Researcher: The target is the omega subunit of DNA-directed RNA polymerase from Planctomycetota.

Target sequence: MLENLKSSDLIKKVGGRFKLSSLIQKRMKELMEGSRPLIDNPEGMTAMEIAVEEIKQDKIAIDWGEEEEETTEFKL

Starting minibinder: SKEKKKEILEKLKNLLKIAEKVEKEHGSEMIEELIDFIEDVHEFVEENDGEKPIEKLYELAYETVIEEIKKVLN

Co-folded model of the target and the binder:
Amino acid sequence: MLENLKSSDLIKKVGGRFKLSSLIQKRMKELMEGSRPLIDNPEGMTAMEIAVEEIKQDKIAIDWGEEEEETTEFKL
Amino acid sequence: SKEKKKEILEKLKNLLKIAEKVEKEHGSEMIEELIDFIEDVHEFVEENDGEKPIEKLYELAYETVIEEIKKVLN
Repeated sequence: MLENLKSSDLIKKVGGRFKLSSLIQKRMKELMEGSRPLIDNPEGMTAMEIAVEEIKQDKIAIDWGEEEEETTEFKL
Repeated sequence: SKEKKKEILEKLKNLLKIAEKVEKEHGSEMIEELIDFIEDVHEFVEENDGEKPIEKLYELAYETVIEEIKKVLN
């Protein structure tokens, strides 16, 4: 699981190491604030593992903006 | 564990200072984004008690920031 954080395939999917790291951090923050995981069977997974899996399954994206659509407007 | 969190926060502040210096010298949009990223990570670490999530996030952040700074400095 953590090996995927350093995988060139995942980095290429997101468009760069910095973009991947930033997306992961932002999603981890949302998960720790109470957002529901977008994958099946998140039991026993850390917030980072969940965020990585969500990226792999195309549940979240940088410009699609989980924060704008789900967290920013929905949380109020 | 308390000592680990404090150590991580201190390292993040040091990274932030370095990035801010580089931003002043170069004015790069990438470095501005790195500064925002470091601040977000620092806030996350301050707010969370889970050692595993903060340790793994710090490792990711440290490597990312160091690599980007190295590109600018070299």

How does the binder sit?

Modeller: Its second and third helices face the target. Binder Met30, Glu33, Leu34, Phe37 and Thr64 gather around target Phe18. Further along, binder Phe44 and Leu57 meet target Met28, while binder Lys56, Leu57 and Leu60 cover target Met48. Every structure and every effect on binding here comes from computation, with no experiment behind it.

Researcher: The first round mutates the binder with F37L and L57R. Phe37 lies against target Phe18, Ser21, Ser22 and Gln25, and Leu57 against target Gln25, Met28 and Met48. What happens?

Modeller: Predicted affinity is much lower, and no reliable binding arrangement emerges. Arginine may be a poor fit between greasy methionines, and leucine covers less surface than phenylalanine, so either could be responsible. The start remains the parent sequence, the best design so far, on which the next round builds.

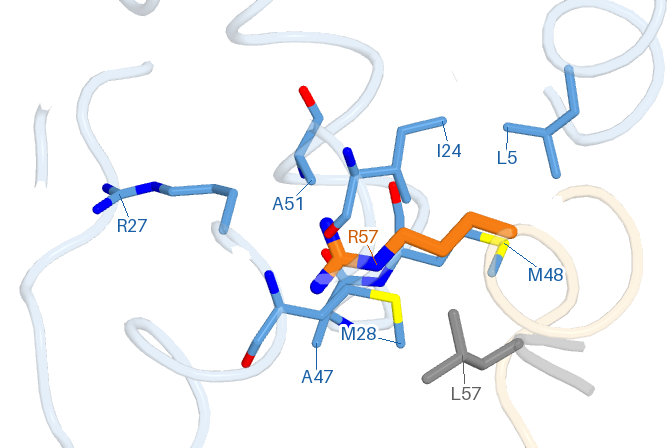
L57R is overlaid on the earlier pose, with the old side chain gray, the new one orange, and target residues including Met28 and Met48 blue. Throughout, dashed lines are the polar contacts of just the one model drawn; the text goes by what most predictions agree on, which may be fewer bonds.

Researcher: What about V41D and E43P? Val41 only grazes target Gln25, and Glu43 grazes target Lys29.

Modeller: They give much lower predicted affinity and no dependable pose. Proline tends to break helices, and aspartate may put charge in a partly buried spot, so the binder's second helix probably suffers.

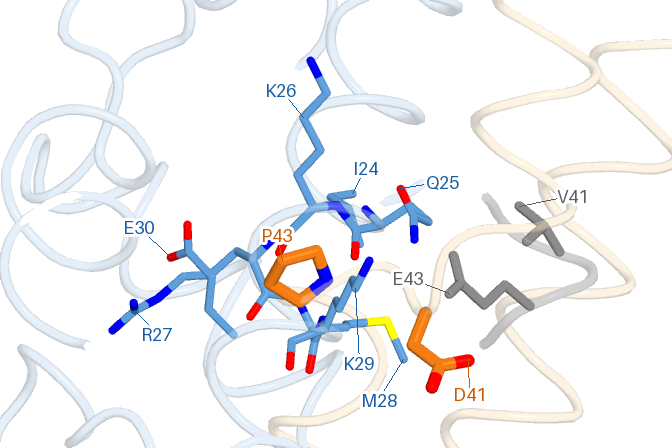
E43P and V41D are overlaid on the earlier pose near target Gln25, Met28 and Lys29.

Researcher: Next come F37H, D40K and P53D. Phe37 spans the target's Phe18 patch, Asp40 brushes target Gln25, and Pro53 just reaches target Met28.

Modeller: Predicted affinity is higher, and this becomes the parent sequence. His37 keeps the old ring's contacts and adds a hydrogen bond to target Ser21, while Lys40 stays peripheral. Asp53 rests against target Met28, Thr46 and Met48, hydrogen bonding to Thr46 and the backbone of Ala47 and Met48. Aspartate suits the exposed backbone at the start of a helix, so it may cap that target helix, though no mutation is isolated here.

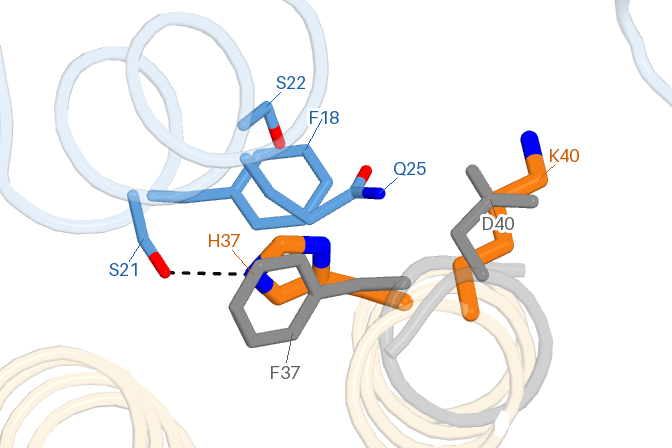
F37H and D40K appear with target Phe18, Ser21, Ser22 and Gln25.

Researcher: And D53A, E63D and E67L? Asp53 makes those hydrogen bonds, and Glu63 and Glu67 both now form salt bridges with target Arg17.

Modeller: Predicted affinity is far lower, with no convincing placement. Alanine cannot cap the helix with its side chain, leucine cannot pair with arginine, and aspartate has less reach than glutamate. Several polar links probably go at once.

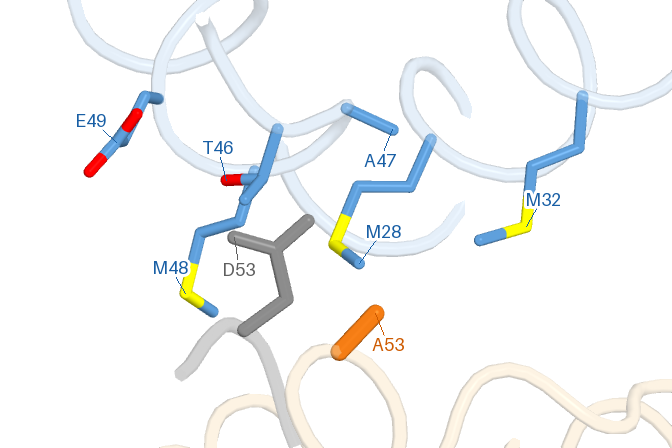
D53A is shown beside target Thr46, Ala47 and Met48.

Researcher: How do M30L and L57W fare? Met30 touches target Phe18, and Leu57 touches target Gln25 and Met28.

Modeller: The pair has much lower predicted affinity, and its pose is uncertain. Tryptophan may be too bulky for the space leucine fills, though this round alone cannot separate the two mutations.

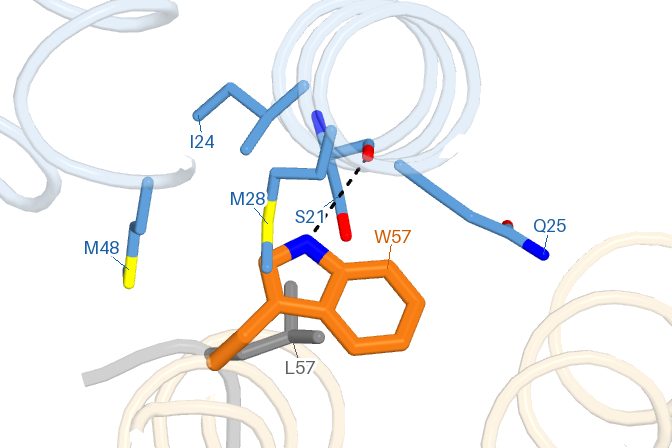
L57W appears among target Gln25, Met28 and Met48.

Researcher: Now K56W and L60A. Lys56 lies against target Glu3 and Met48, and Leu60 against target Leu20 and Ser21.

Modeller: Predicted affinity is lower. The binder shifts, with Trp56 reaching target Met1, Leu2, Asn4, Ile24 and Met48, while Ala60 makes only glancing contact. Binder His37 and Asp53 both lose some packing, so the new contacts seem to come at the expense of more useful ones.

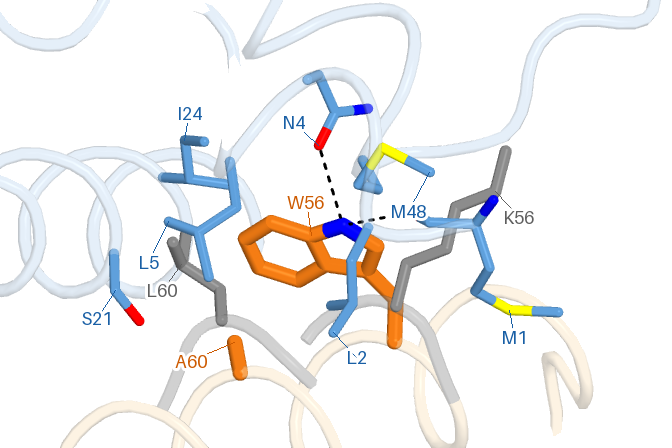
K56W and L60A are shown with target Met1, Leu2, Ser21 and Met48.

Researcher: What of E23Y and E63A? Glu23 has no lasting target contact, and Glu63 pairs with target Arg17.

Modeller: Predicted affinity is essentially unchanged, so the parent sequence stays. Tyr23 finds no partner, and Ala63 hardly reaches target Arg17. That salt bridge appears dispensable, perhaps because binder Glu67 can pair with the same arginine.

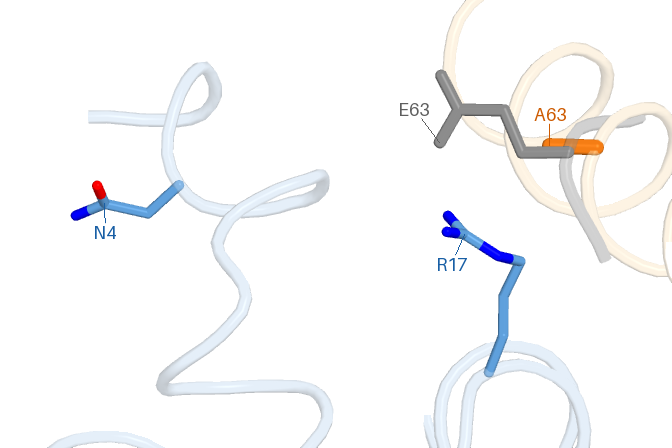
E63A is drawn with target Asn4 and Arg17.

Researcher: Then M30L, E33D and K70N. Met30 rests on target Phe18, Glu33 skims it, and Lys70 has no steady partner on the target.

Modeller: Predicted affinity stays about level, and the mutations are not kept. Leu30 lets go of target Phe18 while Asp33 settles against it, possibly an even trade. Since M30L is tolerated here, L57W is the likelier cause of the earlier loss.

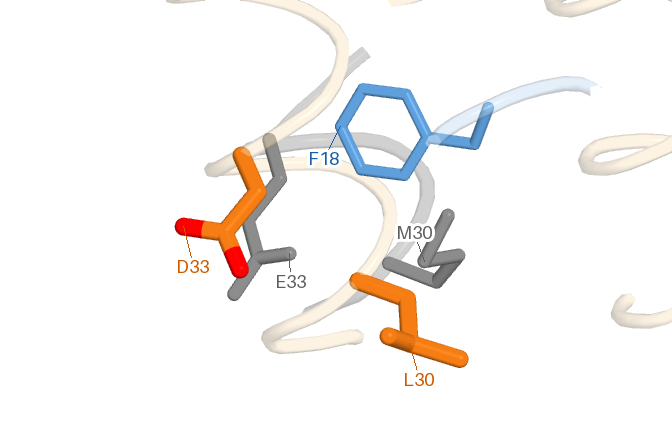
E33D and M30L are shown around target Phe18.

Researcher: What do K40F, K56G and E59H do? Lys40 brushes target Gln25, Lys56 meets target Glu3 and Met48, and Glu59 makes no consistent contact.

Modeller: They lower predicted affinity. His59 touches target Leu2 and hydrogen bonds to target Lys6, but Phe40 and Gly56 make only faint contacts. Binder His37 also loses its packing with target Gln25. Glycine may cost both coverage of target Met48 and helix stability.

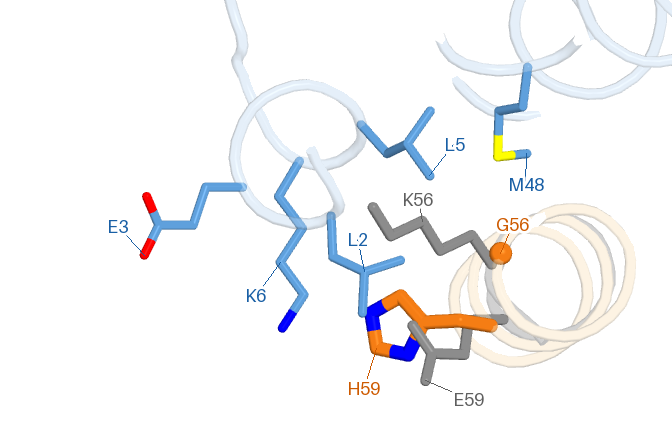
K56G and E59H appear with target Leu2, Glu3, Lys6 and Met48.

Researcher: Consider H37A and L57I. His37 covers the target's Phe18 patch and bonds to its Ser21, while Leu57 meets target Gln25 and Met28.

Modeller: Predicted affinity comes out much lower, without a trustworthy pose. Alanine lacks both the ring and its hydrogen bond, and isoleucine branches nearer the backbone than leucine. Either could spoil the fit at the centre of the interface.

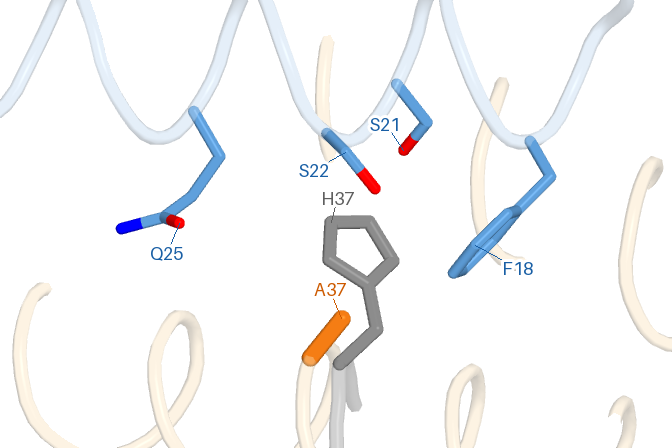
H37A is overlaid on the earlier pose beside target Phe18, Ser21, Ser22 and Gln25.

Researcher: And E29Q with V41L? Glu29 has no regular target contact, and Val41 lightly touches target Gln25.

Modeller: Predicted affinity is far lower. Gln29 stays out of contact, Leu41 presses against target Gln25, and binder Thr64 loses a hydrogen bond to the backbone of target Arg17. These modest changes do not explain so large a drop.

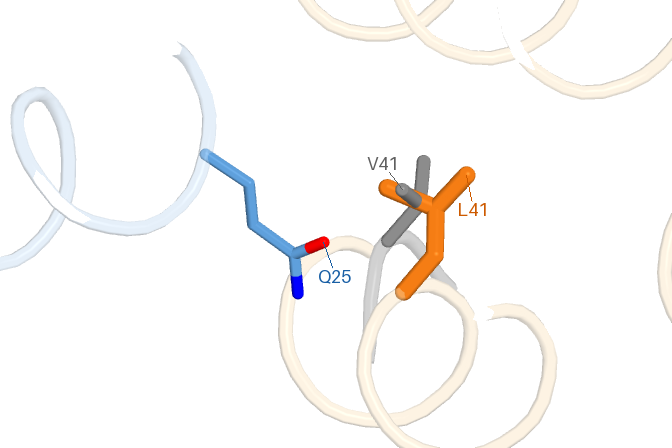
V41L is shown next to target Gln25.

Researcher: How about E29G and K40F? Glu29 is off the interface, and Lys40 just reaches target Gln25.

Modeller: The result is much lower predicted affinity and no settled pose. An earlier variant with K40F still docked, so glycine loosening the binder's second helix is a plausible contributor. Both variants at position 29 fare badly, for reasons the contacts do not reveal.

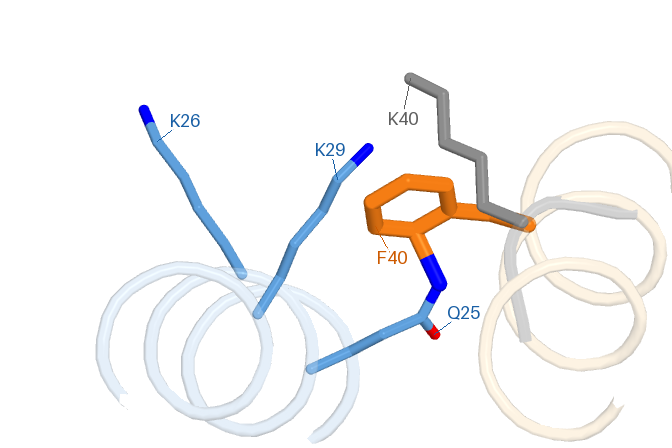
K40F is drawn with target Gln25, Lys26 and Lys29.

Researcher: Next are M30W, H37K and E67Q. Met30 and His37 both touch target Phe18, His37 bonds to target Ser21, and Glu67 pairs with target Arg17.

Modeller: Predicted affinity is much lower, and the binder cannot be placed with confidence. Lysine replaces a compact ring with a flexible charged chain, glutamine gives up a salt bridge, and tryptophan may crowd target Phe18. Any of these could contribute.

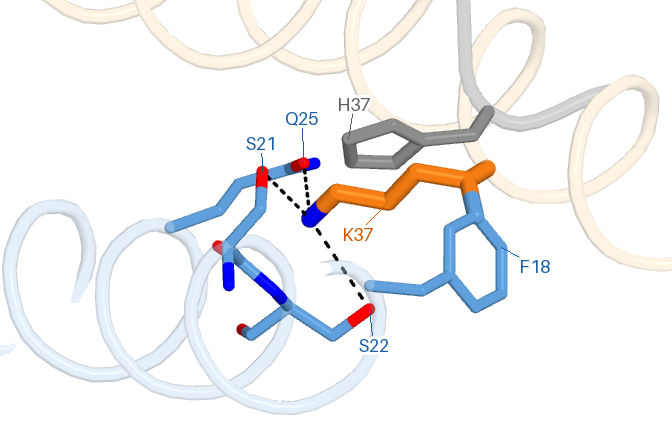
H37K appears with target Phe18, Ser21, Ser22 and Gln25.

Researcher: What follows from F44L and N48L? Phe44 lies on target Met28, Lys29 and Met32, and Asn48, in a binder loop, touches that same Met32.

Modeller: Higher predicted affinity makes this the new parent sequence. Leu44 contacts target Gln25, Met28 and Lys29, while Leu48 covers target Met28 and Met32. Binder Glu47 also gains a salt bridge to target Lys29. Two leucines probably match this methionine surface better than a rigid ring and a polar amide.

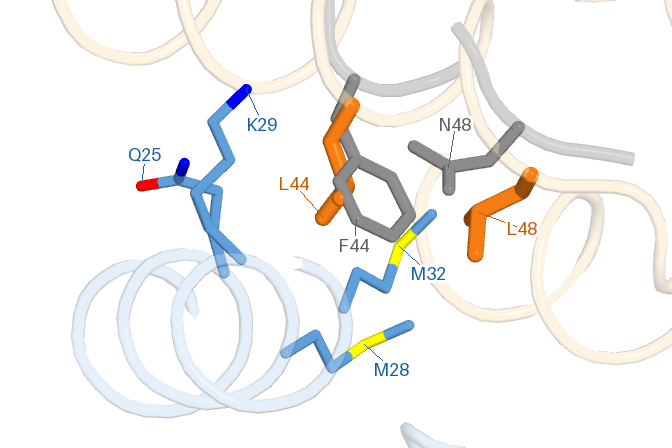
F44L and N48L are shown with target Gln25, Met28, Lys29 and Met32.

Researcher: Now E20K, K56N and A61V. Glu20 has no stable target contact, Lys56 pairs with target Glu3 and touches target Met48, and Ala61 grazes target Ser21.

Modeller: Predicted affinity is higher, and all three carry forward. Asn56 rests against target Leu2 and Met48, Val61 still only grazes target Ser21, and Lys20 remains uninvolved. Elsewhere, binder Lys52 gains a salt bridge to target Glu49, and binder Glu68 reaches target Phe18. The benefit may come from subtly better seating overall.

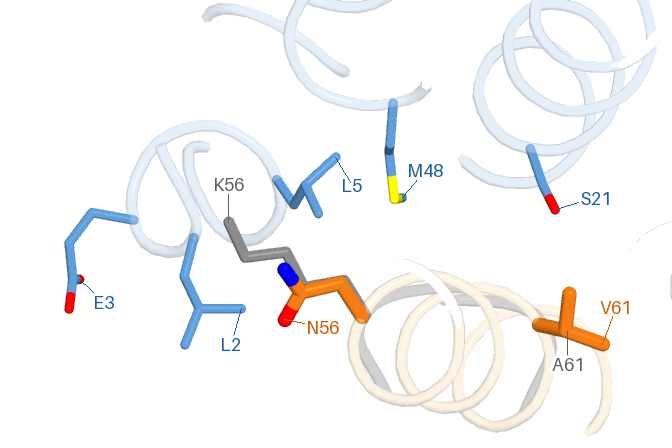
K56N and A61V appear with target Leu2, Glu3, Ser21 and Met48.

Researcher: What about V61M and T64W? Val61 skims target Ser21, and Thr64 sits against target Arg17 and Phe18.

Modeller: Together they leave predicted affinity far lower. Both new residues keep the same neighbours, but binder His37 and Glu68 lose their packing with target Phe18, and binder Leu57 loses target Met28. The added bulk may wedge the surfaces apart.

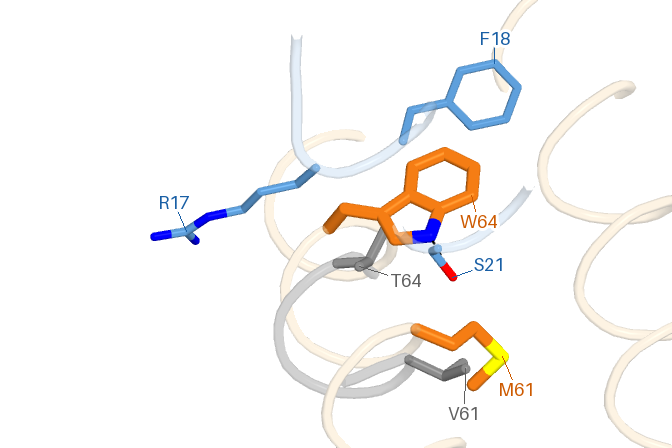
T64W and V61M are drawn with target Arg17, Phe18 and Ser21.

Researcher: And E3M with E47K? The binder's own Glu3 has no steady target contact, and its Glu47 forms the salt bridge to target Lys29.

Modeller: Predicted affinity is higher, so both join the parent sequence. Binder Met3 makes no lasting contact, and Lys47 only brushes target Met32. The contacts do not explain the gain, although they suggest the lost salt bridge is not essential.

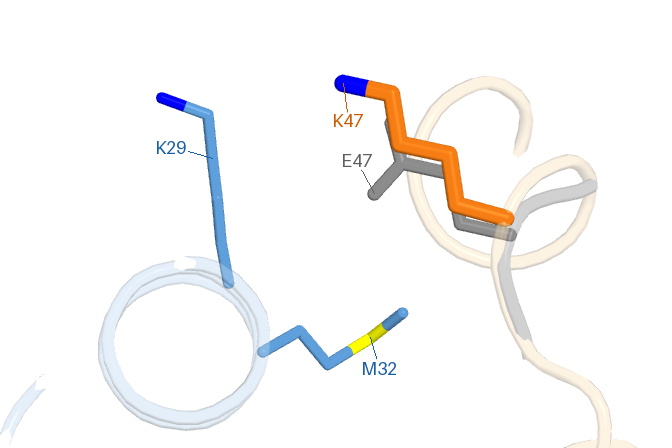
E47K is shown near target Lys29 and Met32.

Researcher: How do H37R and E59M fare? His37 contacts target Phe18, Ser21, Ser22 and Gln25, while Glu59 lightly touches target Leu2 and Lys6.

Modeller: Predicted affinity is much lower. Arg37 hydrogen bonds to target Ser21 and the backbone of target Phe18, but no longer packs against Ser21 or Gln25. Met59 has no steady contact. An extra hydrogen bond may not make up for the fit of a ring, though E59M could share the blame.

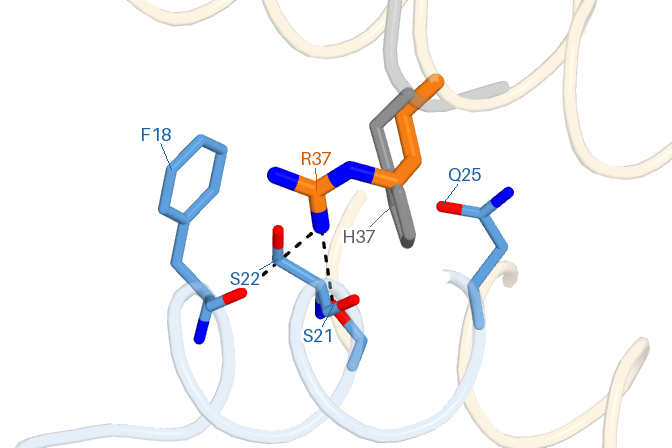
H37R appears beside target Phe18, Ser21, Ser22 and Gln25.

Researcher: Which design is best overall?

Modeller: The one carrying E3M, E20K, F37H, D40K, F44L, E47K, N48L, P53D, K56N and A61V. Its predicted affinity is much higher than the start's, and its interface is modelled with confidence.

Final sequence: SKMKKKEILEKLKNLLKIAKKVEKEHGSEMIEELIDHIEKVHELVEKLDGEKDIENLYELVYETVIEEIKKVLN

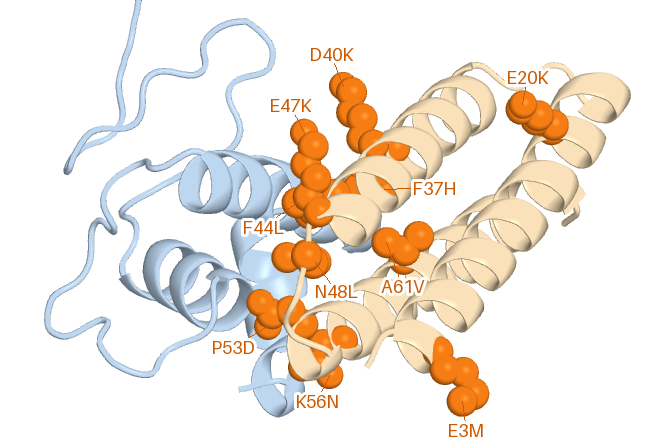
The whole final complex shows the target in pale blue and the binder in pale orange, with side chains that differ from the start as orange spheres.

Researcher: So what does this target want from a binder?

Modeller: The predictions favor close coverage of target Phe18 by binder Met30, Glu33, Leu34, His37, Thr64 and Glu68, with a compact ring at 37 that can hydrogen bond to target Ser21. They favor leucines at binder positions 44, 48 and 57 over the target's Met28 and Met32 patch, and aspartate at 53 to cap the helix following target Thr46. Binder Asn56 and Leu60 add packing, while Glu67 and Lys52 pair with target Arg17 and Glu49, respectively. Salt bridges from binder positions 63 and 47 appear optional.

Because the mutations come in groups, these preferences are inferences. With that caution, the predictions favor avoiding aliphatic or long charged residues at binder position 37, replacements for Leu57, large side chains at 61 and 64 together, and proline or glycine within the contacting helices.